# Antibody Fv substitutions against an SH3 domain-containing protein

The target was an SH3 domain-containing protein from Cyanophyceae: MPLAPKAANADLSDKQAAEERCVSFLPGTGSTGGFLTGRDLGSRINVRAGAGTHHLVRHQGRIGDEIDQLLDWGVAPDGSCWFKVRLTRSGIVGWVRSDFVELIPGPLDNL

The starting Fv, numbered sequentially along each chain, was: VH: QVQLVQSGAEVKKPGASVKVSCKASGYNFALKTLHWVRQAPGQGLEWMGYIFPVLGKTKYNEKFRGKATMTSDTSASTAYMELSSLRSDDTAVYYCARPGENPLSFVYWGQGTTVTVSS VL: DIVMTQSPSTLSASVGDRVTITCKASQDIGKKLAWYQQKPGKAPKLLISDASKLQSGVPSRFSGSGSGTEFTLTISSLQPDDFATYFCQQNYTLPLTFGQGTKLEIK

Co-folded model of the target and the binder:
């Protein structure tokens, strides 16, 4: 039998693939802004204490809320990509799933 | 799935204006930035700016500020770009484009709208 | 603005050849570079993002490499469908900027 069980290798390979995909979503500049977005115009966007839906919701943002910083990124246990962001108007910091953010590279004061 | 369909070719005289449309389908138009890119005959591509339709928020390449005006109609899933005070060097193909998952790498393109400015 | 400079401007090659197109950025852009293919009368088609990530549906004979200021697009065995103009584009910062293009012609 192989030394590395298929399930253990698959779990490591799955996490590695999720991290590589998540990194591909990142903009290139050190100064990054953007917008909260979603799938439906009426949606509220949960801003959470950590990467993943198991973390407490700190705030509910609205579609179109501006982001003035990308502070961190991470992969949740389900493989989804999350961004730690600061909302421009409220100054609230929290984690949002990547498909609810459109990141825009460049200086925030040019937005 | 995602499609961007642009208005037809235009022939204009110097000093006129033109409004190019880009109708989106296959995604929620209001929730993604839509970009405009031009290509003059025999030349490369130039990024003109974007609109984020839910807020009508725009960002322009400074080269086109005052020349181009980007608007949208979310109920029609349509973006517009108006070019004012046309000159012969505004002759180009104008594309709308939308990024995919990677920020500002354009996966989806309209077919292009040729604007010809001649006397 | 970040200036993107491609070389060569025109490249003549035969079916089966290995071809390389170079793109230089006027400053460090990390890996934030895309490659597009454009045929006459058509919109650009994205081939590669993040310097080396092949887009879905793009043949594996296309590859990209580089980081920082120098990038290459390689076609390992040229096919008839590959005669087109190729553009690089940085997505590191606004304004987005493109290389001037490389026209790949049949010899």

All structures and changes in binding described here were predicted by computation, not measured.

## Heavy-chain Leu31Tyr + Leu104Met

The heavy-chain Leu31Tyr + Leu104Met change seemed to do nothing for predicted binding. In CDR-H1, Leu31 had rested against the target's Gly38 to Asp40 loop and Ile63, with its backbone hydrogen-bonded to target Thr37. Tyrosine kept all this and also reached target Leu41, bonding to its backbone. In CDR-H3, Met104 added target Ile104 to leucine's contact with target Pro105. The extra contacts brought no evident benefit, and the starting design was retained.

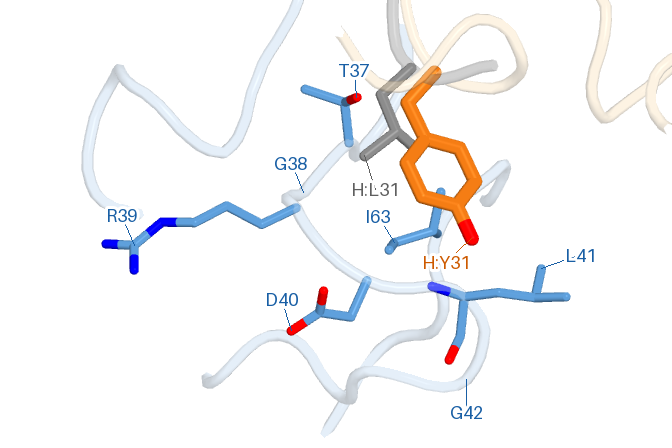
Heavy-chain Leu31Tyr, with the old side chain gray, the new one orange, and target residues Thr37 to Gly42 and Ile63 blue. These views use one predicted model apiece and draw its polar contacts as dashes; some don't hold up in repeat predictions, and the text doesn't count them.

## Heavy-chain Asn102His + light-chain Thr93Ile

Introducing heavy-chain Asn102His + light-chain Thr93Ile gave no real shift in modelled binding. Asn102 in CDR-H3 had hydrogen-bonded to the backbone of Ser24, in a target helix; histidine both bonded to that serine and packed against it. In CDR-L3, Thr93 had only grazed the target, whereas isoleucine lay against target Gly106 and Pro107. The pair was not carried forward.

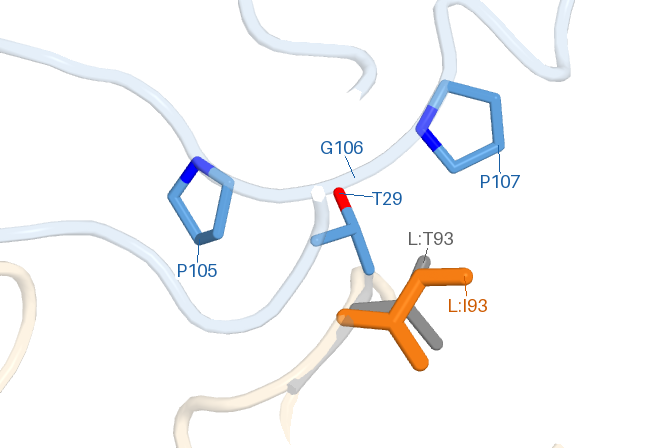
Light-chain Thr93Ile beside target Thr29, Pro105, Gly106 and Pro107.

## Heavy-chain Lys32Pro + Val54Leu

Against the best design so far, heavy-chain Lys32Pro + Val54Leu was predicted to bind far more weakly. Lys32 in CDR-H1 had leaned on target Glu102, and Val54 in CDR-H2 on target Leu41 and Ile63. The mutant could not be placed reliably on the target, so its contacts were unknown. Proline may have distorted CDR-H1 between two residues whose backbones bonded to the target, but crowding by the larger leucine could not be excluded.

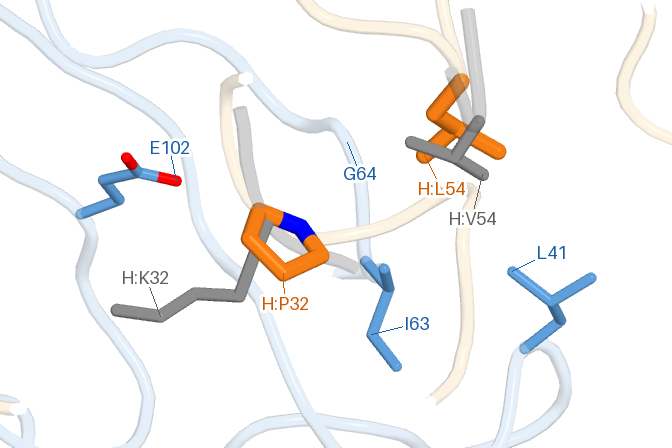
Heavy-chain Lys32Pro + Val54Leu with target Leu41, Ile63, Gly64 and Glu102.

## Heavy-chain Leu31Gln + Lys59Tyr

Under heavy-chain Leu31Gln + Lys59Tyr, computed affinity for the target went down. Gln31 kept the backbone hydrogen bond to target Thr37 but gave up leucine's packing against target Arg39, Asp40 and Ile63. Position 59 in CDR-H2 made no lasting contact as either residue. A polar side chain withdrawing from the target loop was therefore the likelier cause, although neither substitution was tested alone.

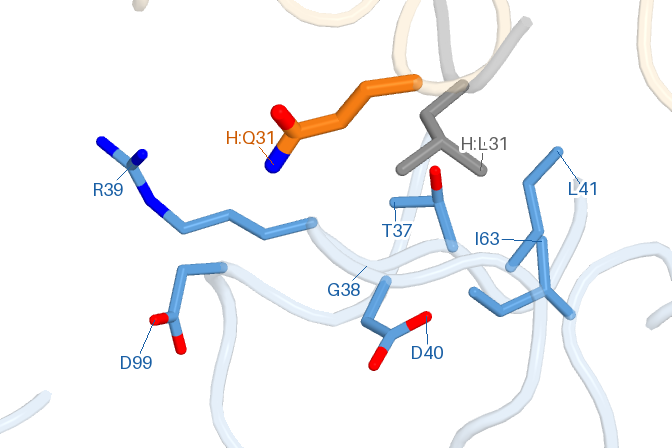
Heavy-chain Leu31Gln with target Thr37 to Leu41, Ile63 and Asp99.

## Heavy-chain Phe29Ile + Asn102His

The heavy-chain Phe29Ile + Asn102His change seemed to help predicted binding, and this mutant became the best design so far. Where asparagine had offered a hydrogen bond to the backbone of target Ser24, His102 bonded to the serine and packed against both it and target Phe25, a natural partner for an aromatic ring. Position 29 in CDR-H1 had no steady contact before or after, so any effect there was presumably indirect. Histidine had brought no gain alongside light-chain Thr93Ile, which left the credit unresolved.

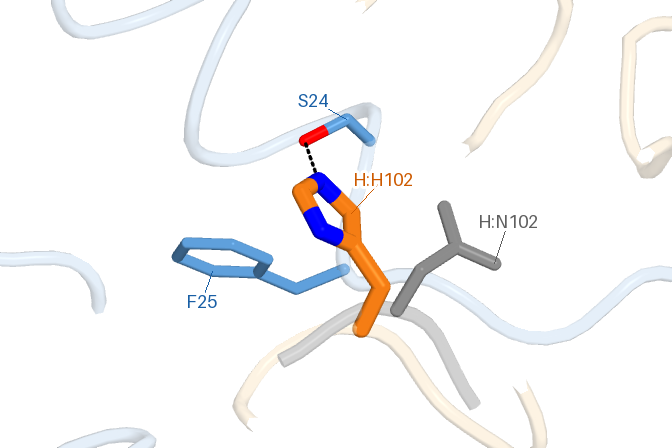
Heavy-chain Asn102His beside target Ser24 and Phe25.

## Light-chain Thr93Met

Introducing light-chain Thr93Met left expected binding about where it was. In the best design so far, Thr93 hydrogen-bonded to the backbone of target Gly106 and touched target Leu108. Methionine merely brushed target Pro105, suggesting that those threonine contacts were dispensable here. Threonine stayed.

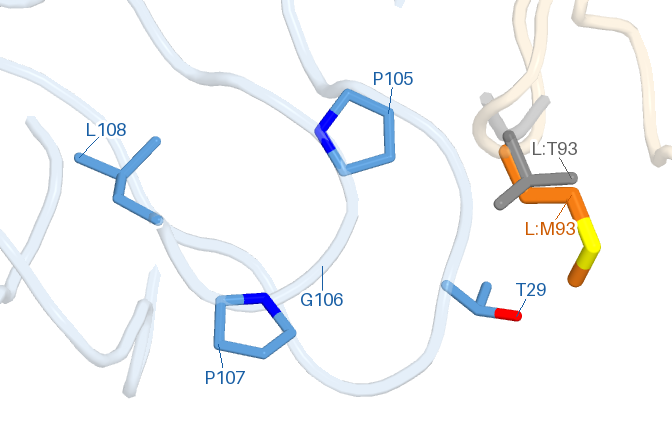
Light-chain Thr93Met with target Thr29 and Pro105 to Leu108.

## Heavy-chain Phe52Trp + Leu104Ile

Compared with the best design so far, heavy-chain Phe52Trp + Leu104Ile was predicted to be stronger, and both substitutions were carried forward. Trp52 in CDR-H2 covered target Phe35 and Gly64, as phenylalanine had, and Ile104 met target Pro105, as leucine had. Nearby, heavy-chain Val54, Leu55 and Lys57 each lost some packing. The contacts did not explain the gain or show which substitution supplied it.

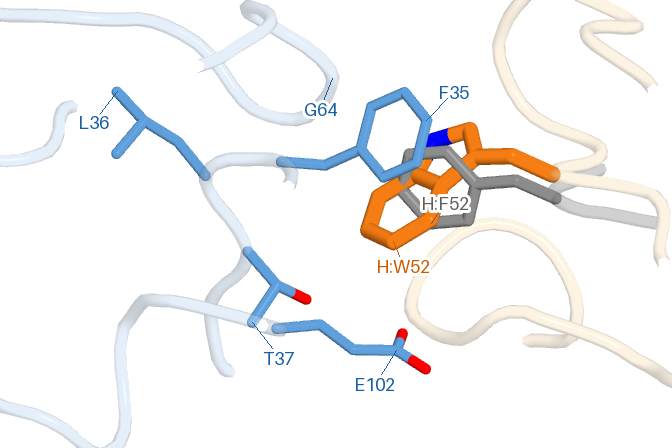
Heavy-chain Phe52Trp with target Phe35 to Thr37, Gly64 and Glu102.

## Heavy-chain Leu31Val + light-chain Leu94His

Under heavy-chain Leu31Val + light-chain Leu94His, predicted affinity fell sharply. The shorter Val31 kept the bond to target Thr37 and touched target Gly38 and Ile63, but no longer packed against Arg39 or Asp40. In CDR-L3, Leu94 had shared a backbone-to-backbone hydrogen bond with target Gly106; histidine bonded to the backbone of target Pro105 instead. Either change could have been costly, though the retreat from the target loop echoed heavy-chain Leu31Gln.

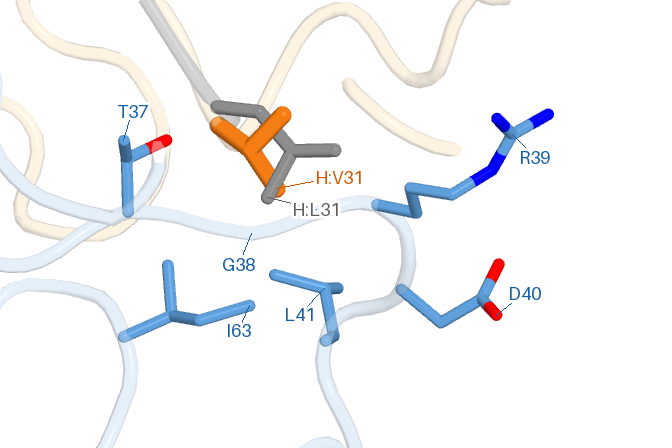
Heavy-chain Leu31Val with target Thr37 to Leu41 and Ile63.

## Heavy-chain Thr58Trp + light-chain Asp50Arg

The heavy-chain Thr58Trp + light-chain Asp50Arg change seemed to hurt modelled binding. Thr58 in CDR-H2 had no regular partner, and tryptophan only skimmed target Asn110. In CDR-L2, Asp50 had rested on target Ser24; arginine added a hydrogen bond to it and reached target Phe25, while heavy-chain His102 lost its packing on that serine. The long arginine may have competed for the same patch of helix, but the bulky tryptophan could also have contributed.

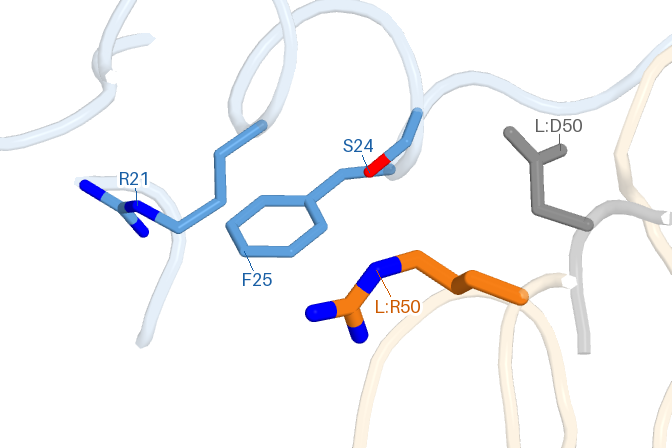
Light-chain Asp50Arg beside target Arg21, Ser24 and Phe25.

## Heavy-chain Asn28Leu + Pro103Asn

Introducing heavy-chain Asn28Leu + Pro103Asn produced a steep decline in computed binding. Position 28 in CDR-H1 remained at the fringe of the target loop around Leu41. Pro103 in CDR-H3 had sat against target Phe25, whereas asparagine found no stable contact, and heavy-chain His102 stopped packing against target Ser24. Losing proline's nonpolar ring and its restraint on the loop was a plausible cause, though not an isolated one.

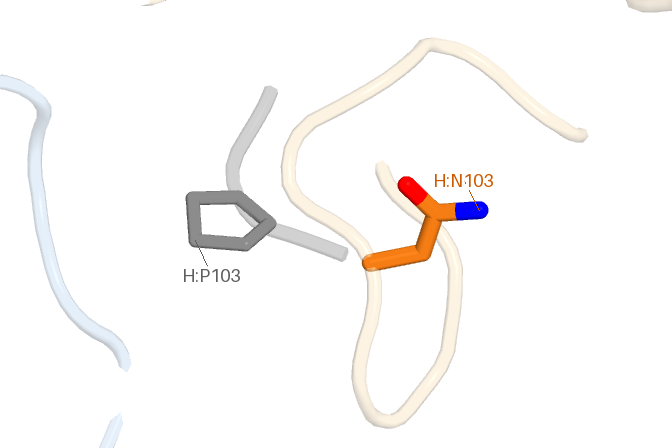
Heavy-chain Pro103Asn, with the old binder overlaid on the new pose and no target residue near enough to draw.

## Heavy-chain Thr33Leu

Heavy-chain Thr33Leu came out weaker in prediction than the best design so far. Thr33 in CDR-H1 had hydrogen-bonded to Glu102, on a target strand, through both backbone and side chain, and had also touched target Phe35. Leucine packed against target Glu102 and Ile104 but made neither bond. A new salt bridge from heavy-chain Lys32 to the glutamate did not make up the difference, suggesting that this site preferred a small hydroxyl donor to hydrophobic bulk.

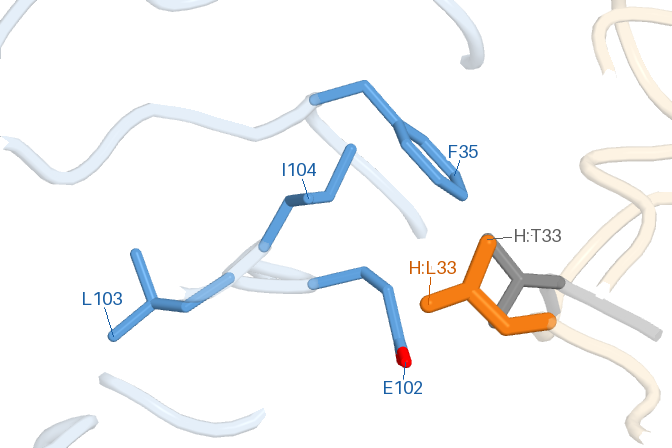
Heavy-chain Thr33Leu with target Phe35 and Glu102 to Ile104.

## Heavy-chain Val54Ala + Pro103Ile

Under heavy-chain Val54Ala + Pro103Ile, expected affinity dropped. Val54 had been only lightly engaged with target Leu41, Ile63 and Gly64, and alanine remained marginal. Ile103 still met target Phe25, but heavy-chain His102 lost its packing on target Ser24, as did heavy-chain Thr33 on target Phe35. Hydrophobic contact alone may not have replaced proline's hold on the loop, although alanine's share of the loss was unknown.

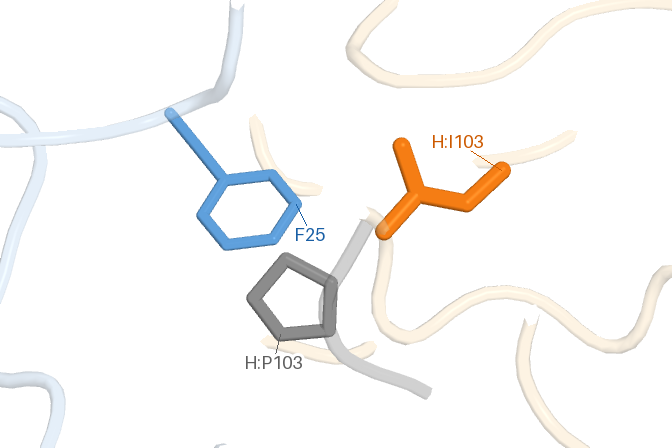
Heavy-chain Pro103Ile beside target Phe25, with the old binder overlaid on the new pose.

## Heavy-chain Thr33Leu + His102Asn

The heavy-chain Thr33Leu + His102Asn change seemed to hurt predicted binding badly. Leu33 again forfeited the hydrogen bonds to target Glu102. Asn102 touched target Phe25 but lost histidine's bond and packing with target Ser24. Because Thr33Leu alone had cost less in the same background, the comparison suggested that histidine's hold on the helix had value of its own.

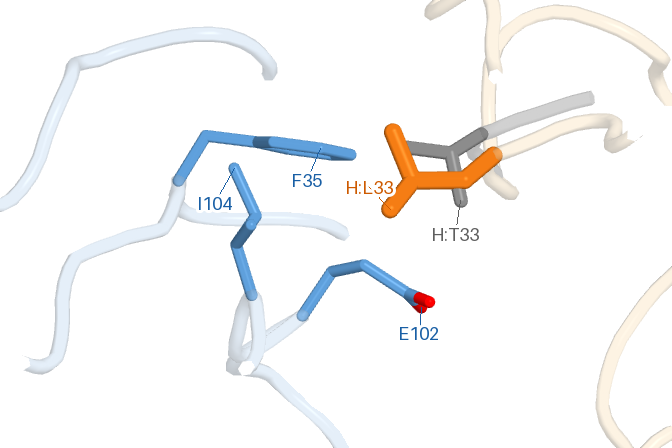
Heavy-chain Thr33Leu with target Phe35, Glu102 and Ile104.

## Heavy-chain Trp52Phe

Introducing heavy-chain Trp52Phe improved computed binding, and the mutant became the best design so far. Phenylalanine kept tryptophan's contacts with target Phe35 and Gly64. Heavy-chain Val54 settled back onto target Leu41 and Ile63, and heavy-chain Tyr50 gained a hydrogen bond to the backbone of target Asn110. The smaller ring probably left its neighbours more room. This reversal also pointed to heavy-chain Leu104Ile as the source of the earlier paired gain.

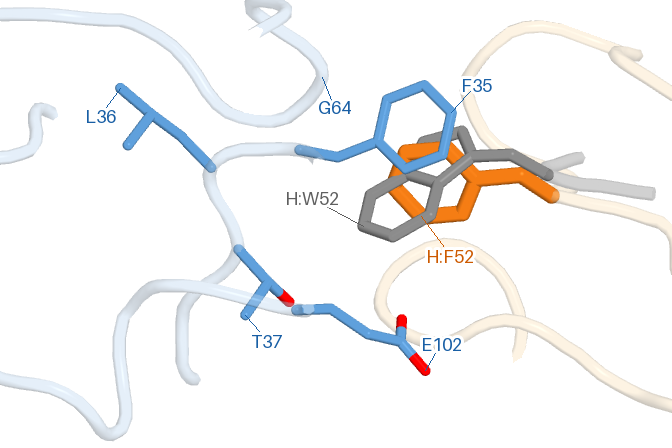
Heavy-chain Trp52Phe with target Phe35 to Thr37, Gly64 and Glu102.

## Heavy-chain Pro103Ile

Set against the best design so far, heavy-chain Pro103Ile was predicted to be far weaker. Proline had packed against target Phe25 and Leu103, while isoleucine held no steady contact. Heavy-chain Leu31 also slipped from target Asp40 and Leu41, and heavy-chain Phe52 from target Gly64. This single substitution supported the inference that proline shaped CDR-H3 in a way that helped seat the other loops.

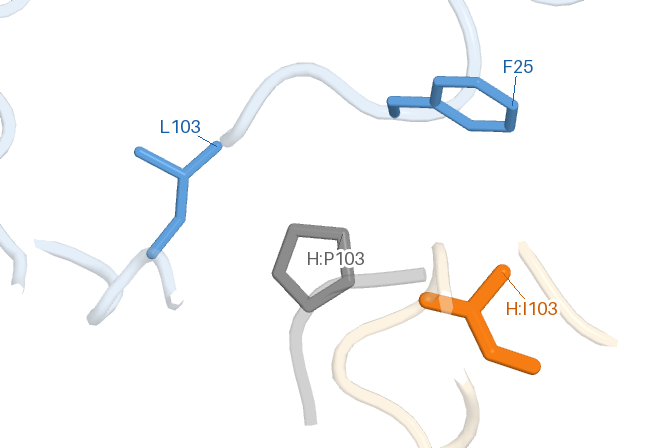
Heavy-chain Pro103Ile with target Phe25 and Leu103.

## Light-chain Thr93Val

Under light-chain Thr93Val, modelled affinity went down. In this background Thr93 hydrogen-bonded to target Asn110. Valine, similar in shape but lacking the hydroxyl, lay against target Gly106 instead. Heavy-chain Tyr50 also lost its bond to target Asn110, and heavy-chain Lys57 its contact with target Leu111. The hydroxyl may have helped secure the end of the target chain. Isoleucine and methionine had been tolerated in designs where Thr93 lacked that bond, so its value appeared to depend on context.

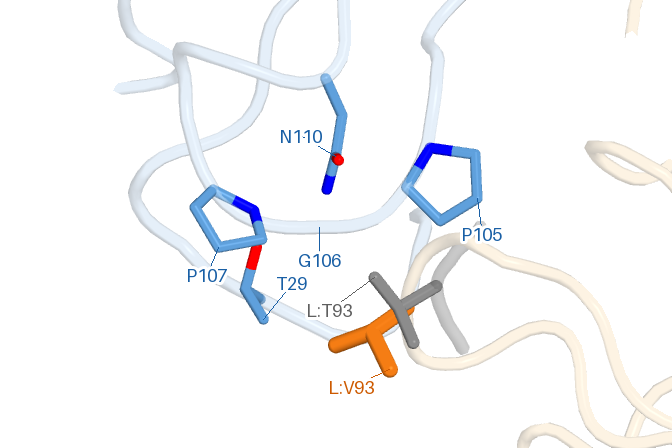
Light-chain Thr93Val with target Thr29, Pro105 to Pro107 and Asn110.

## Heavy-chain Phe29Ile + Asn102His + Leu104Ile

The best design overall carried heavy-chain Phe29Ile + Asn102His + Leu104Ile. It was predicted to bind far better than the start, with a confidently modelled interface.

Its sequence was: VH: QVQLVQSGAEVKKPGASVKVSCKASGYNIALKTLHWVRQAPGQGLEWMGYIFPVLGKTKYNEKFRGKATMTSDTSASTAYMELSSLRSDDTAVYYCARPGEHPISFVYWGQGTTVTVSS VL: DIVMTQSPSTLSASVGDRVTITCKASQDIGKKLAWYQQKPGKAPKLLISDASKLQSGVPSRFSGSGSGTEFTLTISSLQPDDFATYFCQQNYTLPLTFGQGTKLEIK

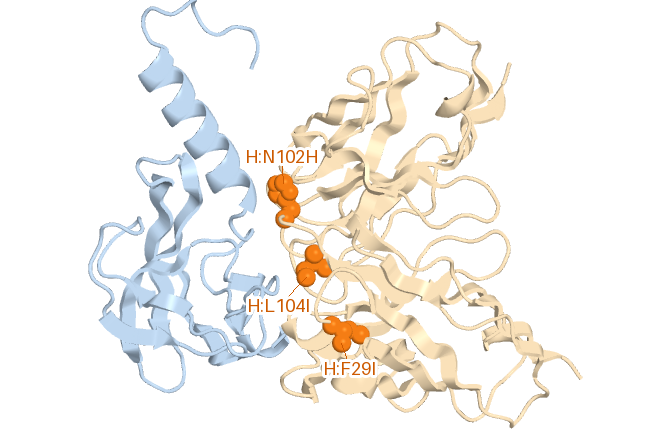
The whole final complex, with the target pale blue, the binder pale orange and the side chains that differ from the start as orange spheres.

At the target's Ser24 and Phe25 helix, the predictions favored a ring able to hydrogen-bond, histidine, at heavy-chain position 102, followed by the rigid Pro103. Every mutant lacking that proline fared worse. Against target Pro105, they favored isoleucine over leucine at heavy-chain position 104. Heavy-chain Ile29 accompanied a gain, but its own contribution was never separated.

Along the target's strands, the predictions favored the small hydroxyl side chain of heavy-chain Thr33 facing target Glu102, and phenylalanine over tryptophan at heavy-chain position 52 facing target Phe35 and Gly64. Paired mutants suggested that heavy-chain position 31 needed a largely hydrophobic side chain long enough to reach target Arg39 and Asp40, such as leucine or tyrosine. Light-chain Thr93 was worth keeping once it bonded to target Asn110.

The clearest substitutions to avoid were heavy-chain Pro103Ile and Thr33Leu. Heavy-chain Lys32Pro, Leu31Gln and Leu31Val, and light-chain Asp50Arg and Leu94His, were suspect on paired evidence only. Overall, the predictions favored preserving loop shape and well-placed hydrogen bonds over adding bulk to gain contacts.